# A nanobody interface on the N-terminal domain of eIF3 subunit C

A lone tryptophan marks a helical binding site where hydrophobic side chains lie among acidic ones. The target is a eukaryotic translation initiation factor 3 subunit C N-terminal domain-containing protein from Neoptera, and the binder is a nanobody (VHH). All structures and outcomes described here come from computation, and none has been measured experimentally.

Target sequence: MAFSDEEEDTKRIVRSAKEKRYEELMNLIRNIRNYKKIKDMSSMLTSFEDLMRAYTKALPVISKEENGQTPRFYVRCLVEMDDFITEVWEFREGR

Starting nanobody: QVQLQESGGGLVQAGGSLRLSCAASGSGIIPFPMGWYRQAPGKQRELLASIRFLGKASYADSVKDRFTISRDNAKNTVYLQINSLKPEDTAVYYCNSLAYTRSAGLNDYWGQGTQVTVSS

Backbone model:
């Protein structure tokens, strides 16, 4: 055991607001993908609304870290959702 | 519950412009497409324009050079800019949105409509 518990706790306490906000976003994205796999549409859509809300809350940190640009992982999630919804709509309309 | 409210209609002279708005409220609307339709007296309701959540728009050929659809996802609002208006554009204009709710699943929802009247 080379490291003390105080060093690990200090690292955790000093974790940046960036790391916390990004972890929250990535957890929500993981949940969305999992709900999509099991076809839980309601939970998937609720998680997506939560993701957008968490992103808005995180904007001060993200804007600074990304030079005012939208992070690629967030854009990817938005595009994946838009494509999935279009596919679901076309399937239910079926020809 | 999902509700749609149109606004921005009215009386306008031929050649004029209006900006229609549709505010959506309720859960399950994001990230679904929204659209604008119209119905003139004695005619069937017709699709004018639709817009996907990320902004890809589609237009009926009859209006593609005069109408522009846009959306503001932060406000859950869709807009229709209608330019170079003609008396033939006189109709009730309806907003439409898809939404998913736990009780009803995937369904279409409609506003009550806003009247556009174009005088010659």
């Amino acid at each position: 055991m080379a490291f003390s518990d105080e060093e690990e706790d200090t690292k955790r306490i000093v974790r940046s607001a960036k790391e916390k906000r990004y972890e929250e976003l990535m957890n929500l994205i993981r949940n969305i993908r999992n709900y999509k796999k099991i076809k839980d549409m309601s939970s998937m859509l609720t998680s997506f609304e939560d993701l957008m809300r968490a992103y808005t809350k995180a904007l001060p940190v993200i804007s600074k870290e990304e030079n005012g640009q939208t992070p690629r992982f967030y854009v990817r999630c938005l595009v994946e959702m838009d494509d999935f919804i279009t596919e679901v709509w076309e399937f239910r309309e079926g020809r | 519950q999902v509700q749609l409210q149109e606004s921005g209609g009215g009386l306008v002279q031929a050649g004029g412009s209006l900006r229609l708005s549709c505010a959506a409220s309720g859960s399950g609307i994001i990230p679904f497409p929204m659209g604008w339709y119209r119905q003139a007296p004695g005619k069937q309701r017709e699709l004018l324009a639709s817009i996907r959540f990320l902004g890809k728009a589609s237009y009926a050929d009859s209006v593609k050079d005069r109408f522009t659809i846009s959306r503001d996802n932060a406000k859950n609002t869709v807009y229709l800019q209608i330019n170079s208006l003609k008396p033939e554009d006189t109709a009730v204009y309806y907003c439409n949105s898809l939404a998913y709710t736990r009780s009803a699943g995937l369904n279409d929802y409609w506003g009550q409509g806003t009247q556009v009247t174009v005088s010659s």

Residues are numbered sequentially along each chain, without an antibody numbering scheme. Every step mutates the running best nanobody, initially the starting design, and is judged against it.

## CDR2 and the CDR3 loop

In step 1, the CDR2 mutation R52H is predicted to be damaging. The arginine forms salt bridges with the target's D82 and D83 and a hydrogen bond with T86. The histidine variant cannot be placed with confidence, so its contacts are unknown. Being shorter and mostly uncharged, histidine is probably a poor partner for the two aspartates.

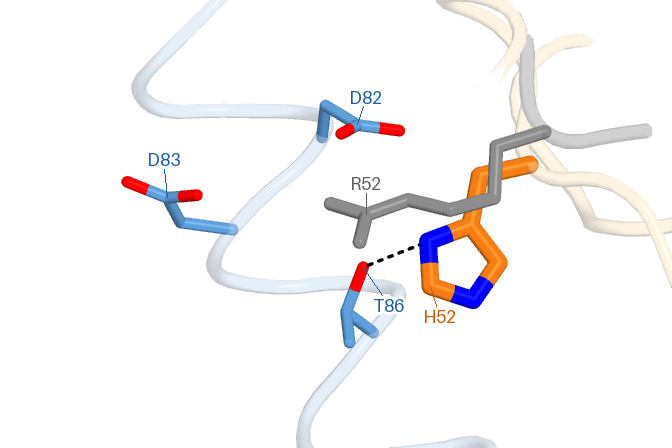
R52H is shown with target D82, D83 and T86, with the old side chain in gray, the new one in orange and target residues in blue. Dashes in these pictures mark polar contacts in a single prediction; the discussion ignores those that don't recur across predictions.

Step 2, R102T in CDR3, is predicted to be tolerated, with no real change. The arginine only grazes target S42 and S43, and the threonine grazes S42 alone. In this pose there seems little to lose, and the starting design is kept.

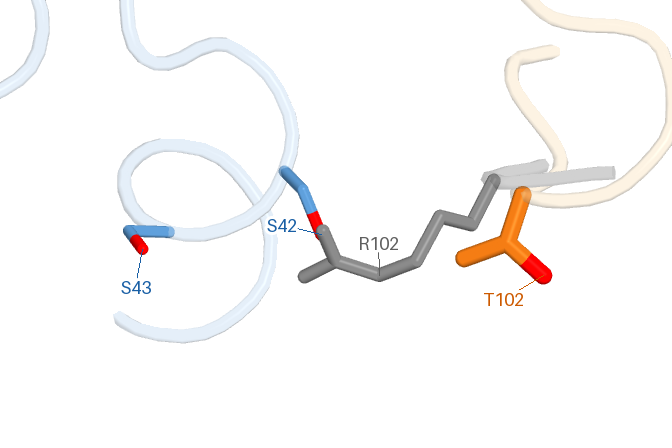
R102T is shown beside target S42 and S43.

F53L, in step 3, is far superior by the score and becomes the running best. In CDR2, the phenylalanine rests on target F48 and M52, whereas the leucine keeps F48 and makes a backbone hydrogen bond to D82. CDR1 also rearranges: binder I30 gains target E49 and M52, and binder F32 gains F48, while binder P31 leaves L45, F48 and M81. The smaller side chain may let the two loops share this hydrophobic surface more comfortably.

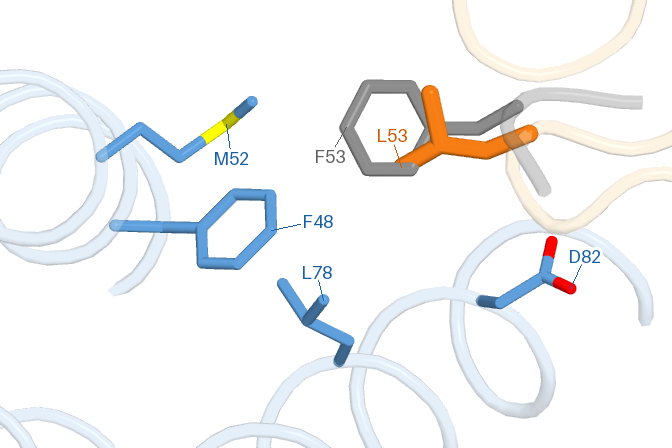
F53L is shown with target F48, M52, L78 and D82.

## CDR1 near E49 and CDR3 near W89

Step 4 introduces G28S in CDR1, which is predicted to be strongly damaging and is discarded. Glycine and serine both just brush target E49. Elsewhere, binder I30 loses E49, F32 loses F48 and Y100 loses a hydrogen bond to target T46, while binder P31 returns to F48 and M81. This partial reversal of the CDR1 rearrangement suggests that the loop's shape depends on the glycine.

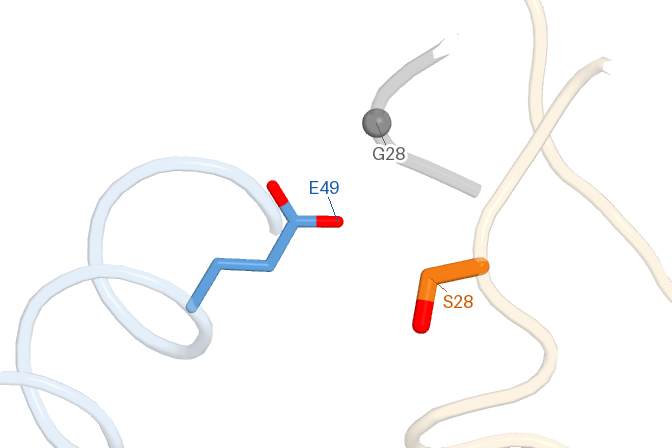
G28S is shown near target E49, with the old binder superposed on the new pose.

The CDR3 mutation L98F, in step 5, is predicted to be advantageous and is carried forward. Leucine reaches only the target's W89, but phenylalanine lies against I85, V88, W89 and R92. Its broad ring plausibly covers more of the nonpolar surface around the tryptophan. Binder L106 also gains target I85, and the backbone hydrogen bond to D82 passes from binder L53 to L54.

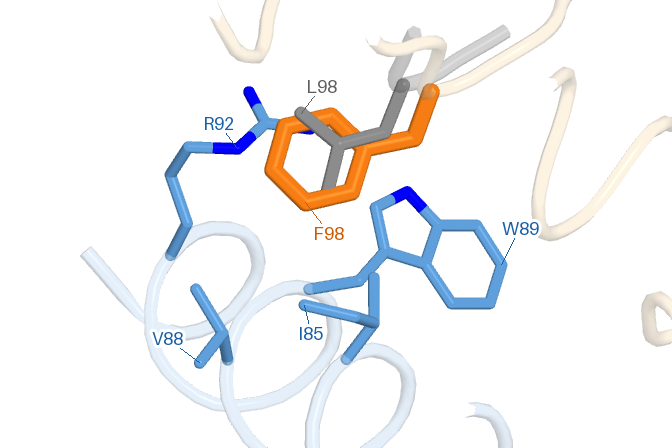
L98F is shown with target I85, V88, W89 and R92.

By the score, G28N in step 6 is far inferior to the running best. Like glycine, asparagine hardly meets target E49. Binder F32 gains target M81, but the L54 hydrogen bond to D82 and the L106 contact with I85 disappear. The effect appears indirect, perhaps transmitted through the loop backbone.

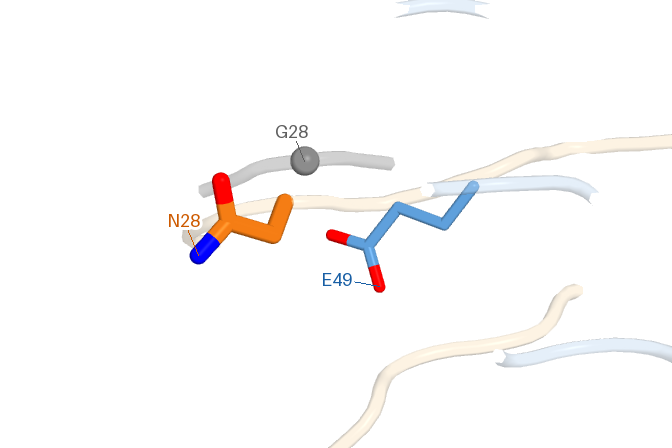
G28N is shown beside target E49.

Step 7, F98I, is predicted to be severely damaging, so the phenylalanine stays. Of the ring's four target partners, isoleucine retains only W89. Binder P33 also loses W89 and binder L54 leaves D82, although binder D108 and L53 pick up those respective contacts. Hydrophobicity alone seems insufficient at position 98, where both aliphatic residues lack the ring's reach.

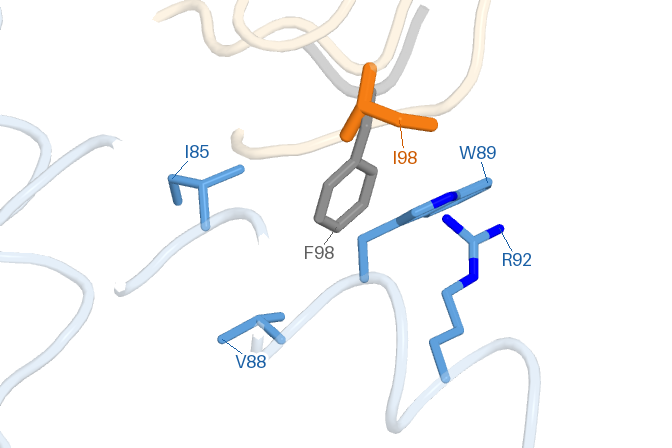
F98I is shown with target I85, V88, W89 and R92.

In step 8, G28A is inferior by the score and is dropped. Alanine skims target E49 as glycine does, and the contacts do not explain the result. A penalty for a single methyl group would fit a backbone conformation that glycine adopts more easily than other residues.

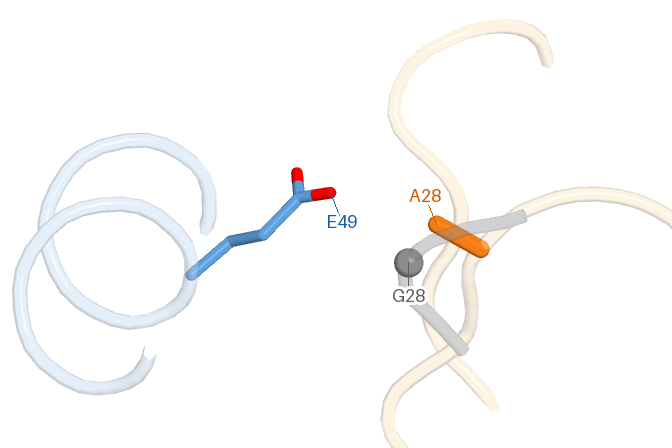
G28A is shown beside target E49.

For G28P, in step 9, the predicted damage is large. Proline makes a fuller contact with target E49 than glycine does, but binder I30 loses that residue, F32 loses F48 and L54 loses its hydrogen bond to D82. Binder P31 moves onto target L45, M81 and I85. The rigid ring probably reshapes CDR1 at a cost that the new contacts cannot repay, and glycine is retained.

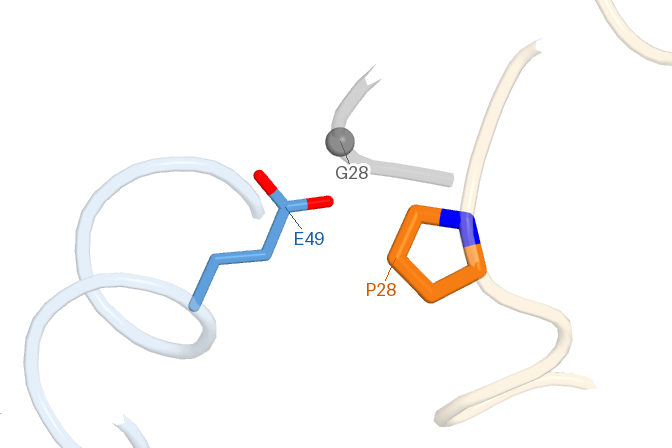
G28P is shown near target E49, with the old binder superposed on the new pose.

## The surface around F48

I30P, the CDR1 mutation of step 10, is predicted to be damaging and is set aside. Isoleucine spans target F48, E49 and M52, while proline holds only M52. The neighbouring binder residue I29 moves onto all three, and binder F32 loses target L45. The patch thus remains covered, but apparently by a less favorable arrangement of the loop.

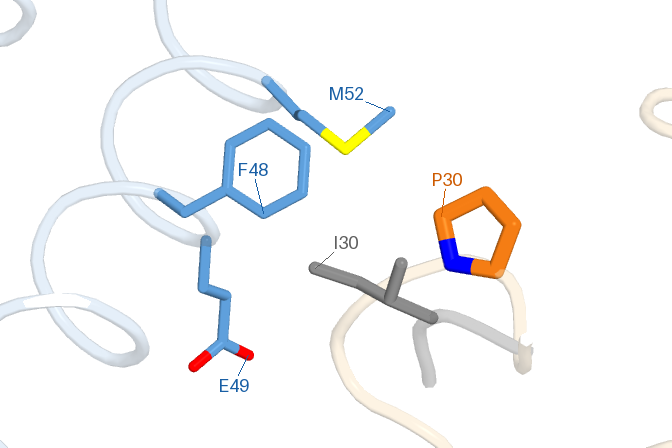
I30P is shown with target F48, E49 and M52.

Step 11 makes L53V, which is far inferior by the score and is not kept. Leucine contacts target F48, whereas valine sits against D82, and binder L54 loses its hydrogen bond to that aspartate. New contacts of binder P33 with target I85 and binder L106 with V88 do not compensate. Valine may be too short to reach the hydrophobic patch, and its branching close to the backbone may also disturb CDR2.

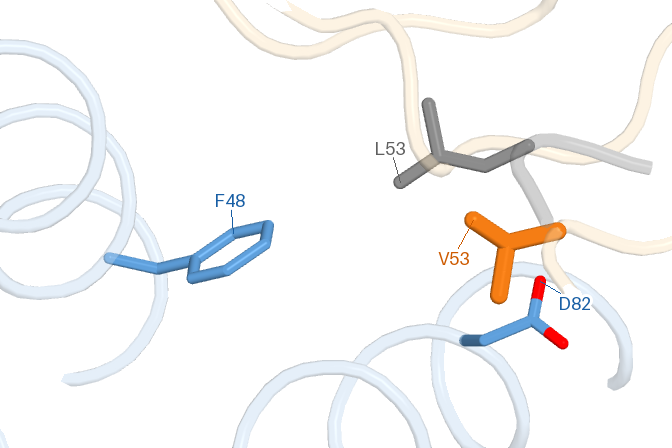
L53V is shown with target F48 and D82.

In step 12, I30F is predicted to be strongly damaging, leaving the running best unchanged. The ring keeps the isoleucine's contacts with target F48 and M52 but gives up E49. So modest a change hardly explains the size of the penalty, though an aromatic side chain may be too bulky here.

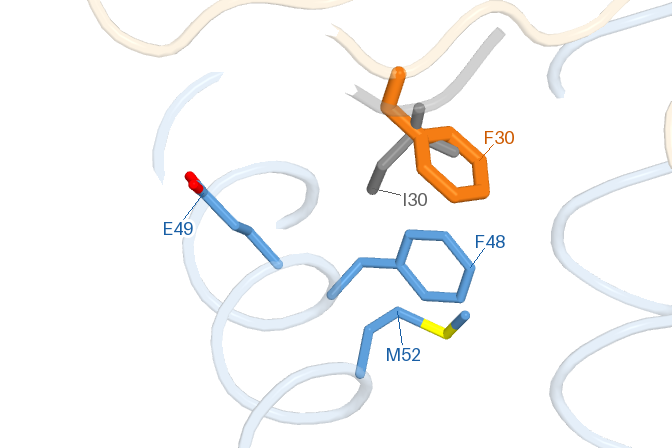
I30F is shown with target F48, E49 and M52.

## Around T46, W89 and D82

Y100E, made in CDR3 in step 13, is inferior by the score and is discarded. Tyrosine lies against target L45 and E49 and hydrogen bonds to T46, but glutamate keeps only L45. Binder I30 also loses target F48 and M52, and binder L54 loses its hydrogen bond to D82. A negative charge near the target's E49 is a likely source of the penalty.

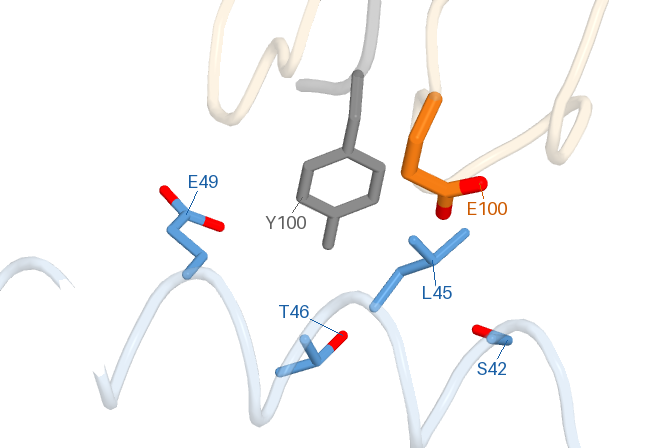
Y100E is shown with target S42, L45, T46 and E49.

Step 14, P33I in CDR1, is predicted to be advantageous and gives a new running best. Both residues contact target W89, and the only change elsewhere is the loss of binder L54's backbone hydrogen bond to D82. The contacts therefore do not account for the gain. Isoleucine may fit the tryptophan more closely or relieve a backbone constraint, and that hydrogen bond appears dispensable.

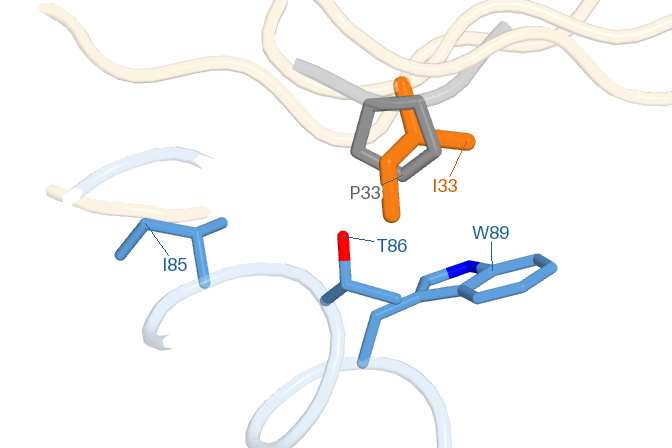
P33I is shown with target I85, T86 and W89.

The CDR2 mutation L54H, in step 15, is predicted to be damaging and is not adopted. Leucine touches target L78, V79 and D82. Histidine gives up L78 and hydrogen bonds to D82 through both backbone and side chain, while binder R52 loses its salt bridge to the same aspartate. The new bonds seem a poor exchange for a hydrophobic contact and an ion pair.

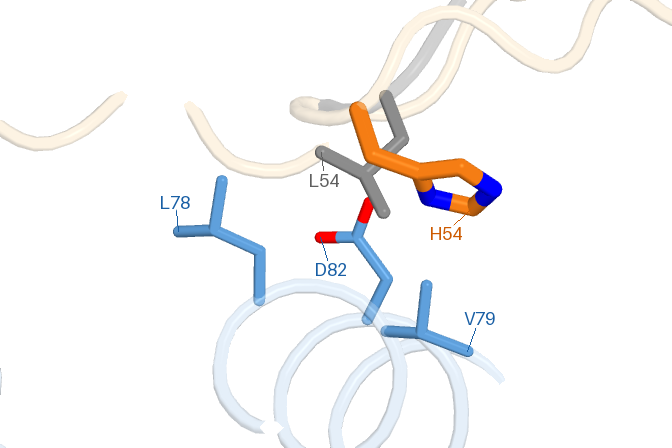
L54H is shown with target L78, V79 and D82.

In step 16, Y100A is predicted to be tolerated, but brings no gain, so tyrosine remains. Alanine keeps target L45 while losing E49 and the hydrogen bond to T46. Glutamate lost the same contacts, which suggests that its penalty arose from its charge more than from removal of the tyrosine.

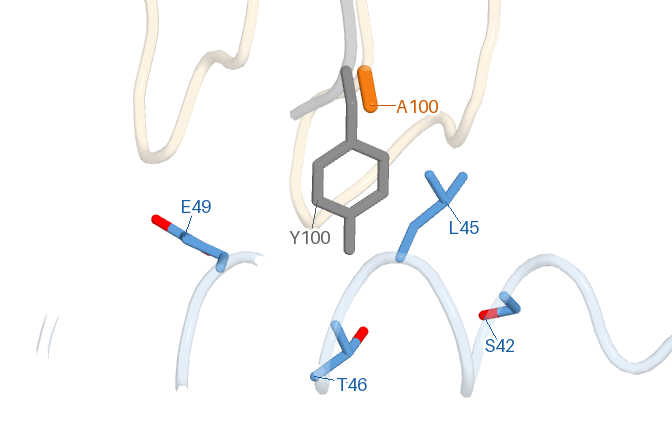
Y100A is shown with target S42, L45, T46 and E49.

## The F48 and M52 patch

L53Y, in step 17, is about level with the running best by the score, and leucine is kept. Tyrosine trades the leucine's contact with target F48 for one with M52 and adds a backbone hydrogen bond to D82. A large side chain can apparently serve here by reaching either residue of the patch, which valine does not do.

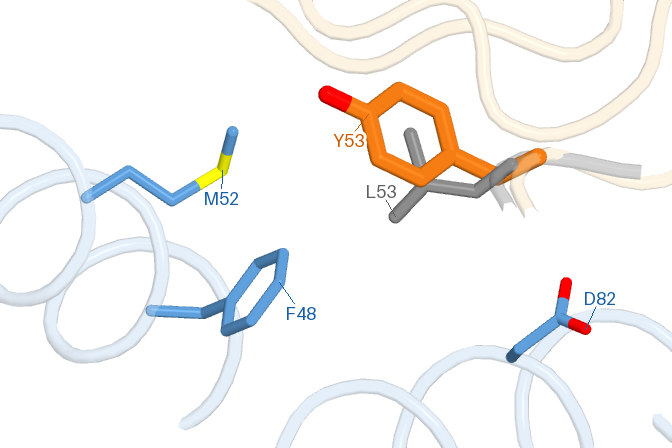
L53Y is shown with target F48, M52 and D82.

Step 18, I30V, is predicted to be tolerated without improving on the running best. Valine loses the isoleucine's contact with target F48 but retains E49 and M52. Unlike proline and phenylalanine, it preserves both the branched aliphatic shape and the E49 contact, either of which may explain its neutrality.

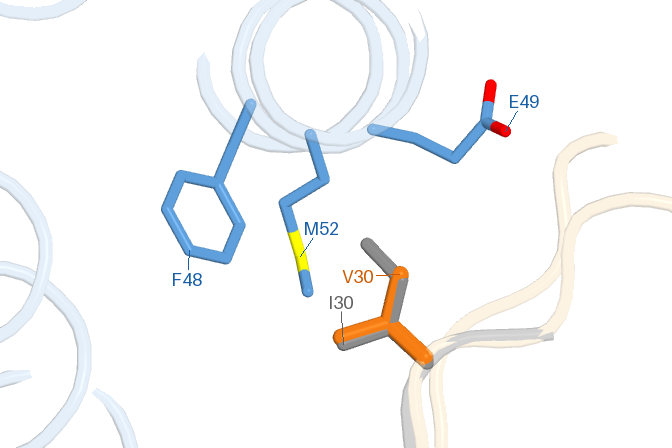
I30V is shown with target F48, E49 and M52.

The reversion L53F, in step 19, leaves the score essentially unchanged and is not carried forward. Phenylalanine adds target M52 to the leucine's F48 contact and makes a backbone hydrogen bond to D82, while binder L106 loses target I85. The large advantage of leucine in step 3 thus seems to depend on context, since it is absent once the binder carries F98 and I33.

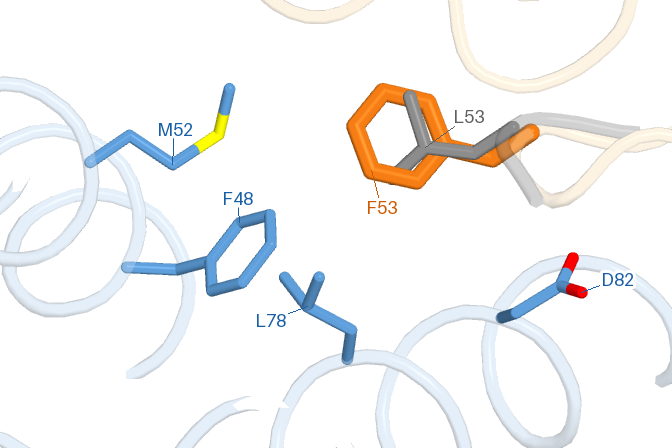
L53F is shown with target F48, M52, L78 and D82.

## The assembled interface

The overall best design is P33I+F53L+L98F, reached in step 14. It is far superior to the starting nanobody by the score, and its interface is predicted with confidence.

Final nanobody: QVQLQESGGGLVQAGGSLRLSCAASGSGIIPFIMGWYRQAPGKQRELLASIRLLGKASYADSVKDRFTISRDNAKNTVYLQINSLKPEDTAVYYCNSFAYTRSAGLNDYWGQGTQVTVSS

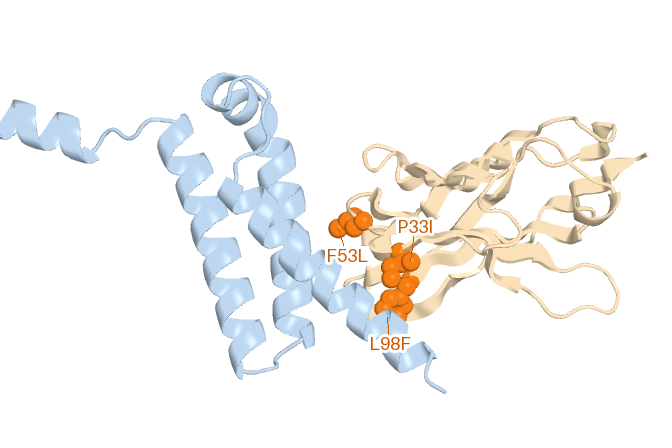
The final complex is shown with the target in pale blue, the binder in pale orange and the side chains that differ from the start as orange spheres.

In this model, binder F32 lies across target L45, F48, M81 and I85, and binder L106 contacts M41, L45 and I85. Binder R102 now forms salt bridges with target E49 and D50, and binder D108 forms one with R92. Each also lies near a like charge on the target, R53 and E93 respectively, and no step tests these pairings.

The predictions favor hydrophobic coverage of the target's helices, with a positive charge at the aspartate pair. Around target W89, they favor phenylalanine at binder position 98 and isoleucine at 33. At target D82 and D83, they favor arginine at binder position 52, with leucine at 54 covering nearby L78 and V79. The patch around target F48 and M52 suits isoleucine or valine at binder position 30, and leucine or, in the final background, an aromatic residue at 53. Binder position 100 accepts tyrosine or alanine, while 28 prefers glycine to every replacement tried.

Within the binder, the predictions argue against giving up G28, placing proline or phenylalanine at 30, or putting histidine at 52 or 54. They also disfavor valine at 53, a smaller aliphatic residue at 98, and a negative charge at 100, next to the target's E49.